The target is a flavodoxin domain-containing protein from Oscillospiraceae, possibly a single domain of it.

Target sequence: MKYNLIFYLSRKTSYCEKALRKALAPIGGEAHLITSATTPVELGAQVSRSLKLCPLTVIIGGFDSFEDDNLRVVLSRVFSNSALTLDNMRKLSAVSGSEGYIVRDKNQILLSFPDSPEDITEMCGEELLEYIGSKLSSVNG

Starting minibinder sequence: DIEIEEEVTFDFGDKIYKALFFKKDGESYLAITTIKNGKIINVALYKKIDNFYYKIKQKKYKISQ

Computed backbone of the complex, before any changes:
Amino acid sequence: MKYNLIFYLSRKTSYCEKALRKALAPIGGEAHLITSATTPVELGAQVSRSLKLCPLTVIIGGFDSFEDDNLRVVLSRVFSNSALTLDNMRKLSAVSGSEGYIVRDKNQILLSFPDSPEDITEMCGEELLEYIGSKLSSVNG
Amino acid sequence: DIEIEEEVTFDFGDKIYKALFFKKDGESYLAITTIKNGKIINVALYKKIDNFYYKIKQKKYKISQ
Repeated sequence: MKYNLIFYLSRKTSYCEKALRKALAPIGGEAHLITSATTPVELGAQVSRSLKLCPLTVIIGGFDSFEDDNLRVVLSRVFSNSALTLDNMRKLSAVSGSEGYIVRDKNQILLSFPDSPEDITEMCGEELLEYIGSKLSSVNG
Repeated sequence: DIEIEEEVTFDFGDKIYKALFFKKDGESYLAITTIKNGKIINVALYKKIDNFYYKIKQKKYKISQ
């Protein structure tokens, strides 16, 4: 399963990448593109590109940013320009109190995680992995 | 010799952004054009170094009312 990874205003990139790779390995996860963005406009460009190219997009970081820089605000703008809507957004939770998101559109899944390797590992539990694996297996054919 | 990789358009606020991902001389770039009220108000060029895009050039245009 190919996925694109976008770091957004994250500091623990190497640790989070390692945690994600380990978490997605059971369902055959393979990183295709790894990039980063430091502004809302860059993130919008990277997400828009990834949604054209890949069934699984993963964003790490941007949860502690203010207002227009906040990940959720940027995603709502990107989704308003595409056929995507936030109505399909669901929260992922960790014991730390951190939240992540999963958004599904037609043949794609977007995941957003906080800049925390521990939270990524916890949020990528068996239930989430089975959901991603079963839903995307028919998309990649 | 420029190789276009992807071109995307998205809205953010009251502006439209056109992003062009391309390669030139083996290097990866991102050009973002900002459009407001049908007029270009900014063009920014980024160069990819490792996994990061860094702004290397920008030209702003005066907004007409």

All structures and outcomes here are computational predictions, and none has been checked by experiment.

## Mutant 1

What happens when Tyr17Ile is made in the starting binder, which serves as the template, or best design so far?

The mutant ranks far lower and is discarded. Tyr17, on the binder's second strand, rests against Val41 in a target helix, but with isoleucine no reliable binding mode is predicted. Both side chains can make nonpolar contacts, so the ring's reach or flat shape probably matters.

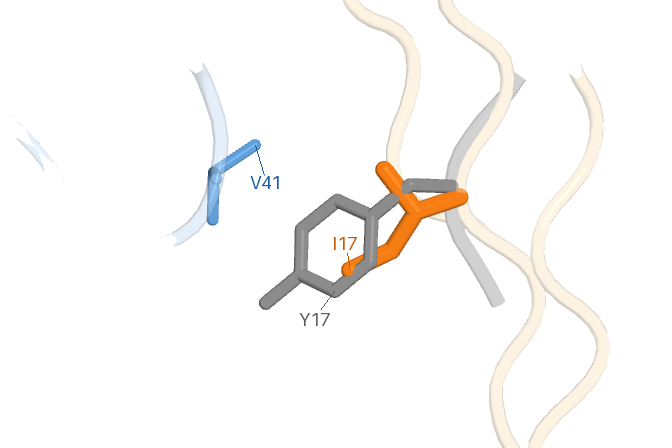
Tyr17Ile overlaid on the template's pose, with the old side chain in gray, the new one in orange and target Val41 in blue. Throughout, dashed lines are the polar contacts of just the one model drawn; the discussion ignores those that don't recur across predictions.

## Mutant 2

How does the template respond to Phe21Arg, also on the second strand?

The modelled interface deteriorates sharply, so Phe21 stays. Its ring lies across target Ala45, Gln46 and Arg49, whereas the arginine mutant cannot be placed with confidence. A flexible, charged side chain is probably a poor cover for this stretch of helix.

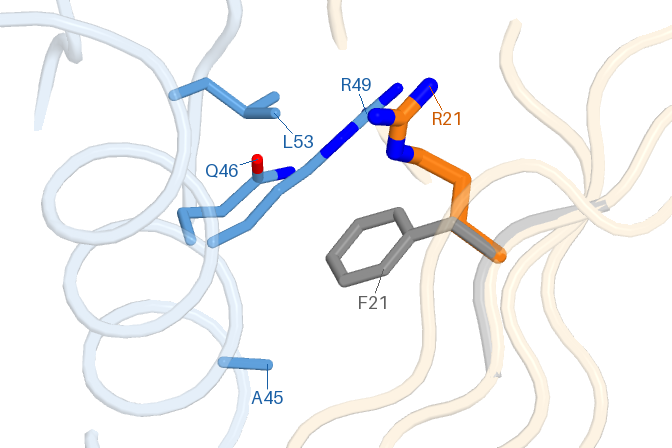
Phe21Arg overlaid on the template's pose, with target Ala45, Gln46, Arg49 and Leu53.

## Mutant 3

What does a small, uncharged residue do there, in Phe21Thr?

This mutant also ranks far below the template. Phenylalanine's contacts with target Ala45, Gln46 and Arg49 give way to an uncertain pose. Since threonine carries no charge, losing the large hydrophobic ring is the likelier common cause.

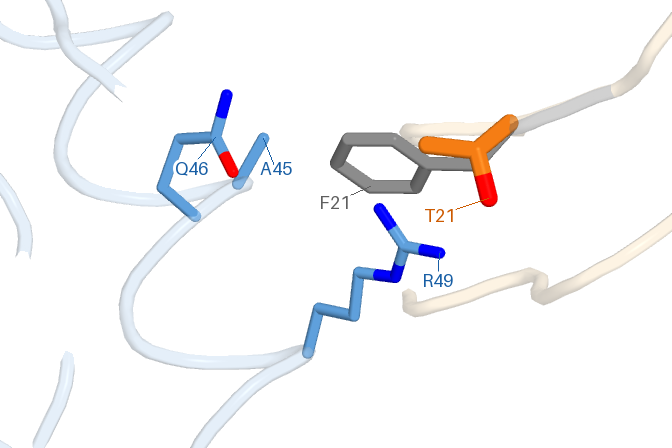
Phe21Thr overlaid on the template's pose, with target Ala45, Gln46 and Arg49.

## Mutant 4

What is the effect of Asp1Asn, at the binder's N-terminus?

The ranking holds steady, and the template is kept. Neither residue makes a lasting contact with the target, which fits the indifference to charge here. Elsewhere, binder Val8 meets target Lys52 and binder Asp11 hydrogen-bonds to target Asn81, without evident benefit.

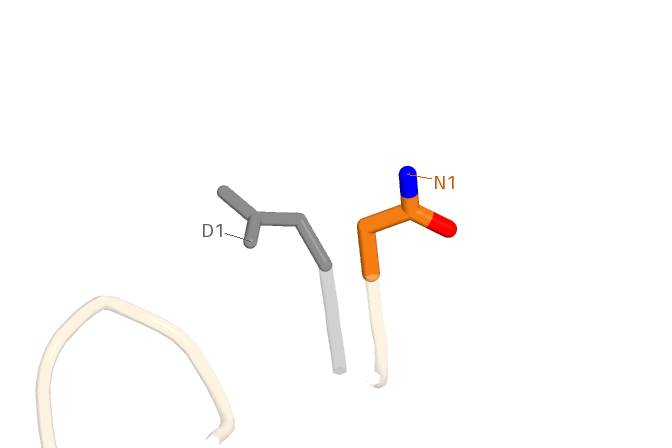
Asp1Asn, with no target residue near enough to be drawn.

## Mutant 5

How does Phe52Ile, on the binder's fifth strand, compare?

It ranks about level with the template and is not adopted. Phenylalanine leans on target Ser36, while isoleucine only grazes it. The ring apparently contributes little beside this small polar residue.

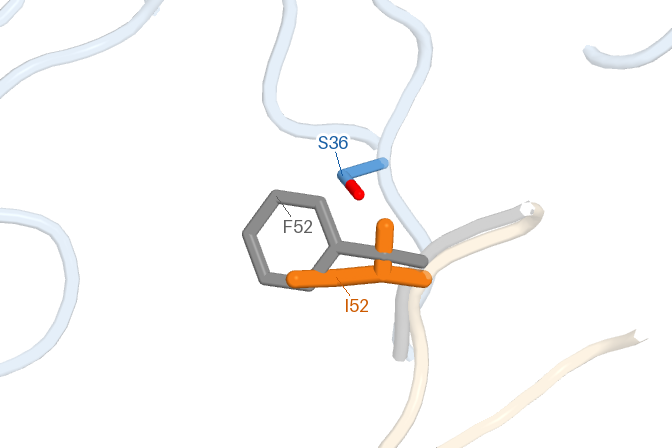
Phe52Ile beside target Ser36.

## Mutant 6

What follows from Asn51Arg, in the loop just before that strand?

The modelled interface improves, and this mutant becomes the template. Asparagine touches target Ile34 and forms backbone hydrogen bonds with Ser36. Arginine keeps the Ile34 contact, makes a backbone hydrogen bond with Thr35 instead, and forms a salt bridge with target Glu17. That pairing plausibly outweighs the nearby positive charge of target Arg21. Binder Asp11 also gains a hydrogen bond to target Asn81.

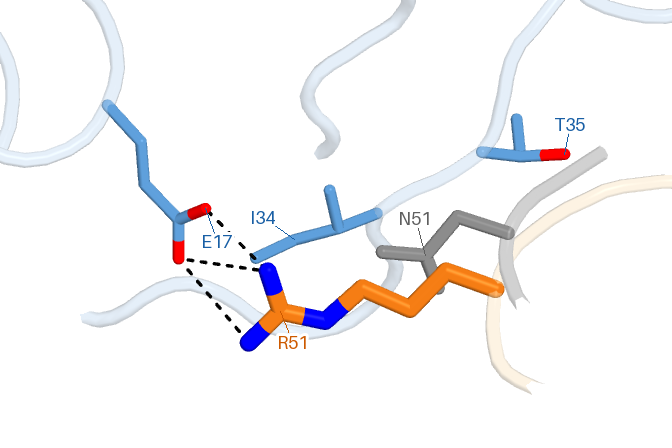
Asn51Arg with target Glu17, Ile34 and Thr35.

## Mutant 7

Where does Tyr17Met rank against this template?

It ranks much lower, and tyrosine is retained. The tyrosine contacts target Val41, but the methionine mutant has no dependable pose. With both a branched and a long, flexible hydrophobic replacement faring badly, the position appears to need something particular to tyrosine, perhaps its rigid ring.

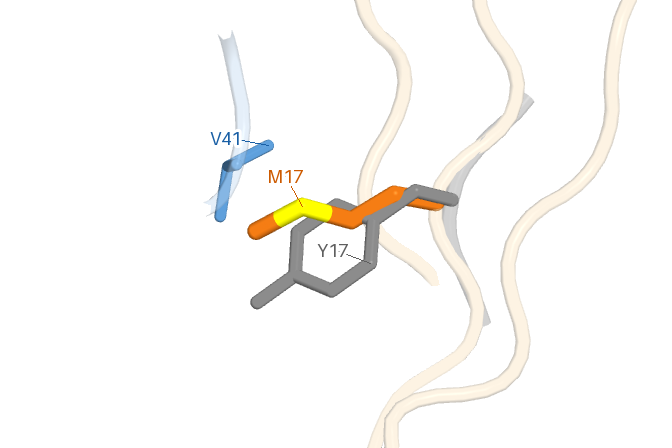
Tyr17Met overlaid on the template's pose, with target Val41.

## Mutant 8

What comes of Phe10Glu, on the binder's first strand?

The modelled interface deteriorates severely, leaving the template unchanged. Phe10 covers target Val41, Gly44 and Ala45, where the small glycine and alanine leave room for a ring. With glutamate, the model finds no convincing placement. The likely cost is lost hydrophobic coverage, compounded by a charge facing a nonpolar surface.

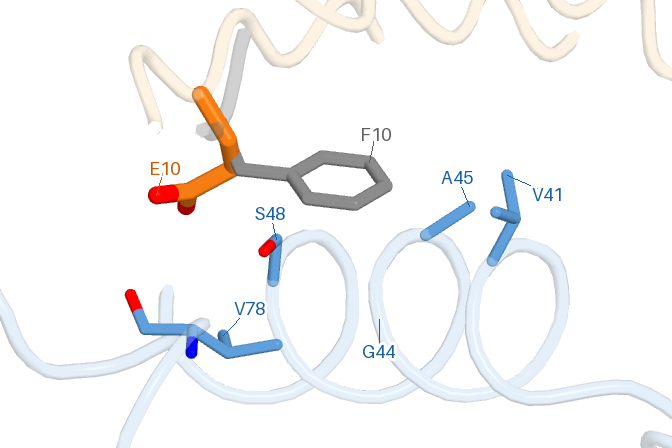
Phe10Glu overlaid on the template's pose, with target Val41, Gly44, Ala45, Ser48 and Val78.

## Mutant 9

How does the neighboring substitution Asp11Glu fare?

The ranking is essentially unchanged, so aspartate stays. Both acids hydrogen-bond to Asn81 in a target loop, suggesting that the extra length adds nothing useful. Binder Phe12 loses its contact with target Val74 at no apparent cost.

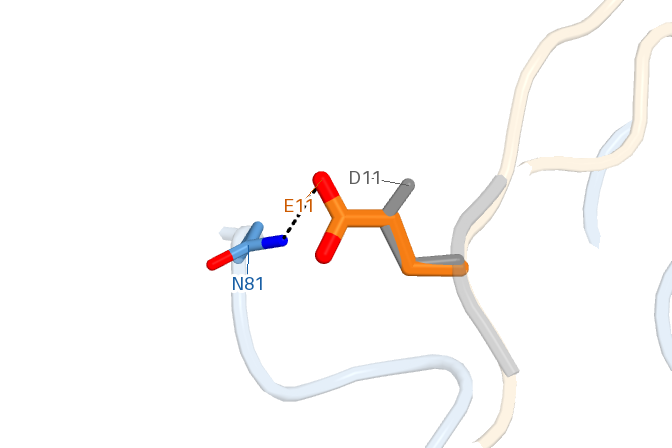
Asp11Glu beside target Asn81.

## Mutant 10

What if the same position takes an amide, in Asp11Asn?

This mutant ranks higher and is the new template. Aspartate's hydrogen bond to target Asn81 becomes a simple packing contact, so the contacts do not explain the gain. Given the result with glutamate, shedding the negative charge may be what helps.

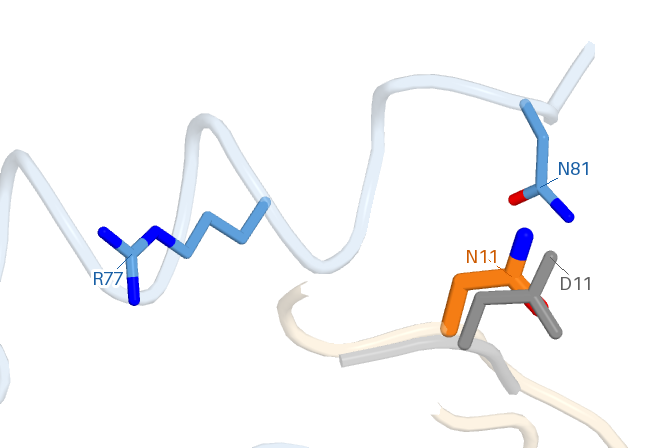
Asp11Asn with target Arg77 and Asn81.

## Mutant 11

What does another acid-to-amide substitution, Glu6Gln on the first strand, do?

The modelled interface deteriorates, and Glu6 is kept. Both residues lie against target Arg49 and Leu53, but in the mutant, neighboring binder Glu5 loses its salt bridge with Arg49. Negative charge probably suits this part of the target helix, which carries both Arg49 and Lys52.

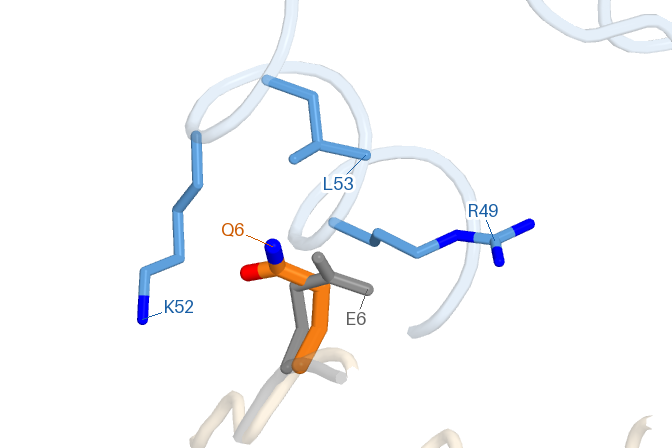
Glu6Gln with target Arg49, Lys52 and Leu53.

## Mutant 12

How does the template take Phe52Lys?

The mutant ranks higher and replaces it. Phenylalanine touches target Ser36 and Thr38, while lysine touches only Thr38, and binder Arg51 sits near the like charge of target Arg21. These contacts offer no clear reason for the gain. Since isoleucine made no difference, a charged side chain may simply suit these polar surroundings better than a hydrophobic one.

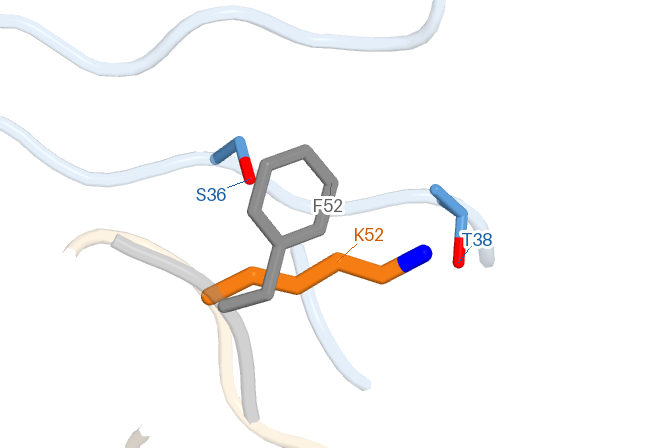
Phe52Lys with target Ser36 and Thr38.

## Mutant 13

What is the result of Phe12Leu, on the first strand?

The modelled interface improves, and leucine is carried forward. Phenylalanine contacts target Pro40, Val74 and Arg77; leucine keeps these and adds Val41. The smaller, branched side chain may fit better between the target's helices while staying hydrophobic. Binder Lys52 also gains a hydrogen bond to target Thr38 and a salt bridge with Glu42, so some of the benefit may be indirect.

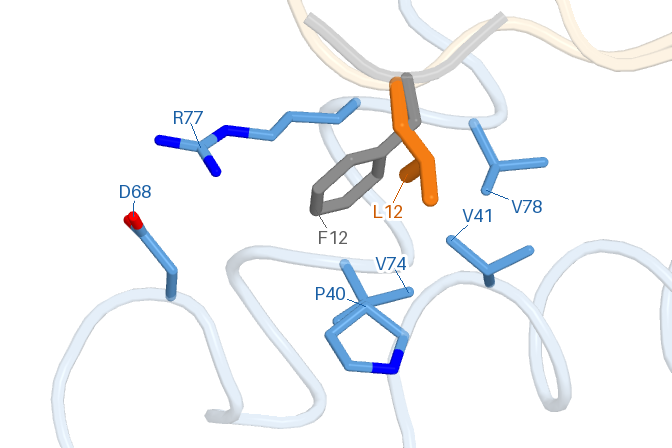
Phe12Leu with target Pro40, Val41, Asp68, Val74, Arg77 and Val78.

## Mutant 14

What happens when that leucine is exchanged in turn, in Leu12Arg?

The mutant falls far below the template, which keeps Leu12. Leucine nestles among target Pro40, Val41, Val74 and Arg77, but arginine yields no trustworthy pose. Its long, charged side chain is probably ill suited to a largely hydrophobic site already bordered by an arginine.

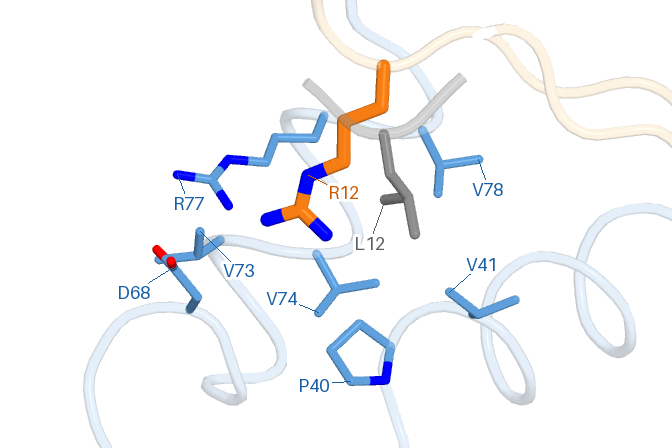
Leu12Arg overlaid on the template's pose, with target residues including Pro40, Val41, Val74 and Arg77.

## Mutant 15

How does Lys48Arg, on the binder's fourth strand, rank?

It comes out about even, and lysine remains. Lysine just brushes target Thr35 and arginine just brushes Leu33, while binder Tyr53 loses its contact with target Gln46. A substitution that conserves charge at the rim of the interface seems to matter little.

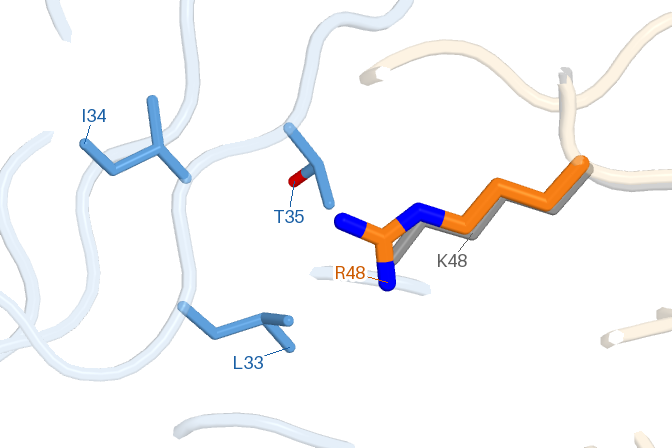
Lys48Arg with target Leu33, Ile34 and Thr35.

## Mutant 16

What does Phe21Glu do, placing an acid near target Arg49?

The modelled interface deteriorates drastically, and the substitution is dropped. The ring's contacts with target Ala45, Gln46 and Arg49 are replaced by no well-defined pose. Any attraction to Arg49 apparently cannot make up for the missing hydrophobic surface.

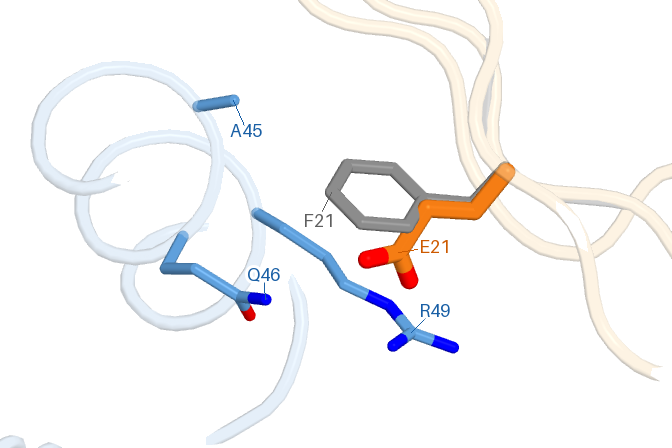
Phe21Glu overlaid on the template's pose, with target Ala45, Gln46 and Arg49.

## Mutant 17

How does Phe21Lys compare with the template?

It ranks far lower, so phenylalanine stays against target Ala45, Gln46 and Arg49. The lysine mutant cannot be positioned reliably. Positive, negative and neutral polar replacements have all fared alike, which points to a need for a large nonpolar side chain.

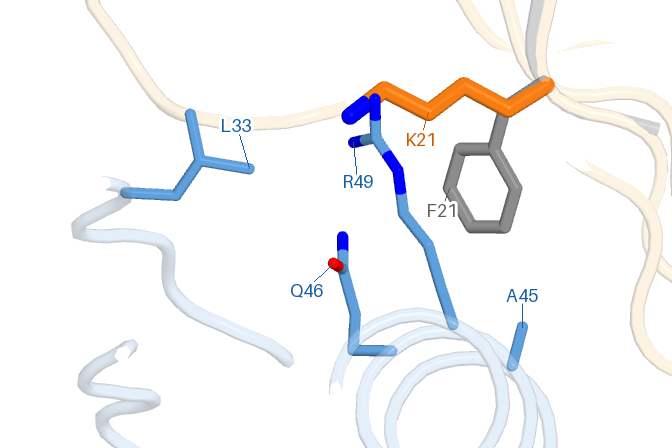
Phe21Lys overlaid on the template's pose, with target Leu33, Ala45, Gln46 and Arg49.

## Mutant 18

What is the effect of Arg51Gln in the binder's loop?

The ranking drops, and arginine is retained. Both residues touch target Ile34 and share a main-chain hydrogen bond with Ser36, but glutamine lacks the Glu17 salt bridge and the Thr35 contact. Binder Lys52 also stops packing against target Thr38. With both amides ranking below arginine, a long, positive side chain appears to be the advantage here.

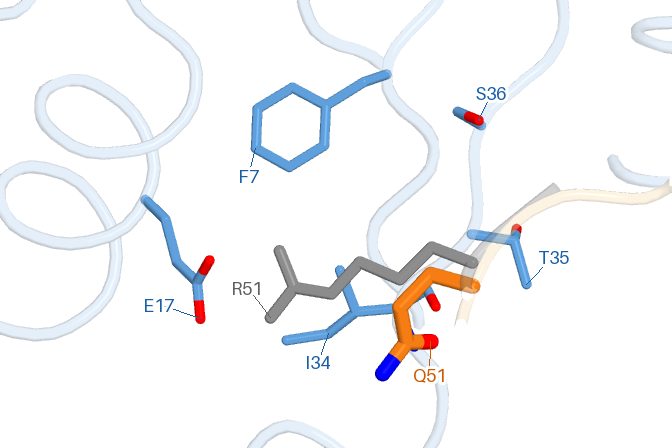
Arg51Gln with target Phe7, Glu17, Ile34, Thr35 and Ser36.

## Mutant 19

What does Phe10Pro do to the modelled interface?

It deteriorates greatly, and the template stands. Phenylalanine reaches target Val41, Gly44, Ala45 and Val78, but proline keeps only Gly44 and Ala45. Although binder Val8 picks up target Ala45, binder Leu12 loses Pro40 and binder Lys52 loses its contacts with Thr38. As with glutamate, the missing ring probably leaves the patch poorly covered, and proline may also distort the strand.

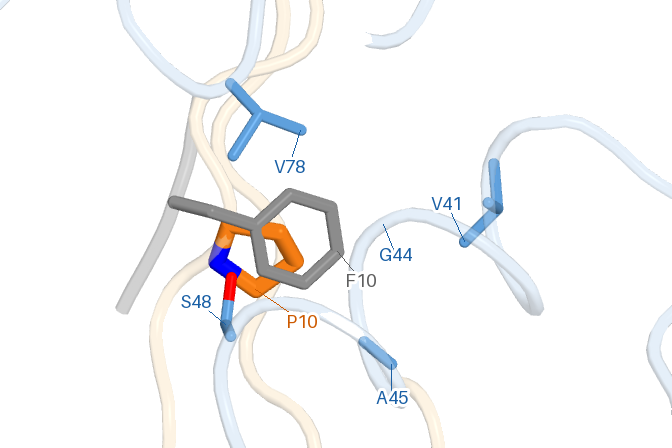
Phe10Pro with target Val41, Gly44, Ala45, Ser48 and Val78.

## The resulting design

The best design overall is mutant 13, which carries Asp11Asn, Phe12Leu, Asn51Arg and Phe52Lys. It ranks far higher than the starting binder, and its interface is predicted with confidence.

Final sequence: DIEIEEEVTFNLGDKIYKALFFKKDGESYLAITTIKNGKIINVALYKKIDRKYYKIKQKKYKISQ

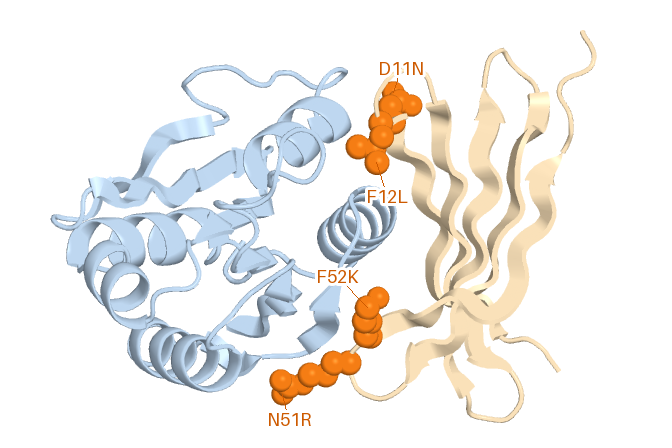
The final complex, with the target in pale blue, the binder in pale orange and the side chains that differ from the start as orange spheres.

## What this target wants

The predictions favor a hydrophobic center laid along the target helix that runs from Pro40 to Leu53. Binder Phe10 covers target Val41, Gly44, Ala45 and Val78, binder Tyr17 also meets Val41, and binder Phe21 spans Ala45, Gln46 and Arg49. These rings are best kept, since every replacement tried ranks far lower. At binder position 12, facing target Pro40, Val41, Val74 and Arg77, leucine is preferred to phenylalanine.

Around that center, the models favor complementary charges. Binder Glu5 and Glu6 pair with target Arg49, binder Arg51 with target Glu17, and binder Lys52 with target Glu42 and, by a hydrogen bond, Thr38. Beside target Asn81, binder position 11 does better with neutral asparagine than with an acid. The substitutions tried at binder positions 1 and 48 make little difference.

The predictions argue against charged residues at binder positions 10, 12 and 21, proline at 10, threonine at 21, aliphatic replacements for Tyr17, and neutralizing Glu6 or Arg51.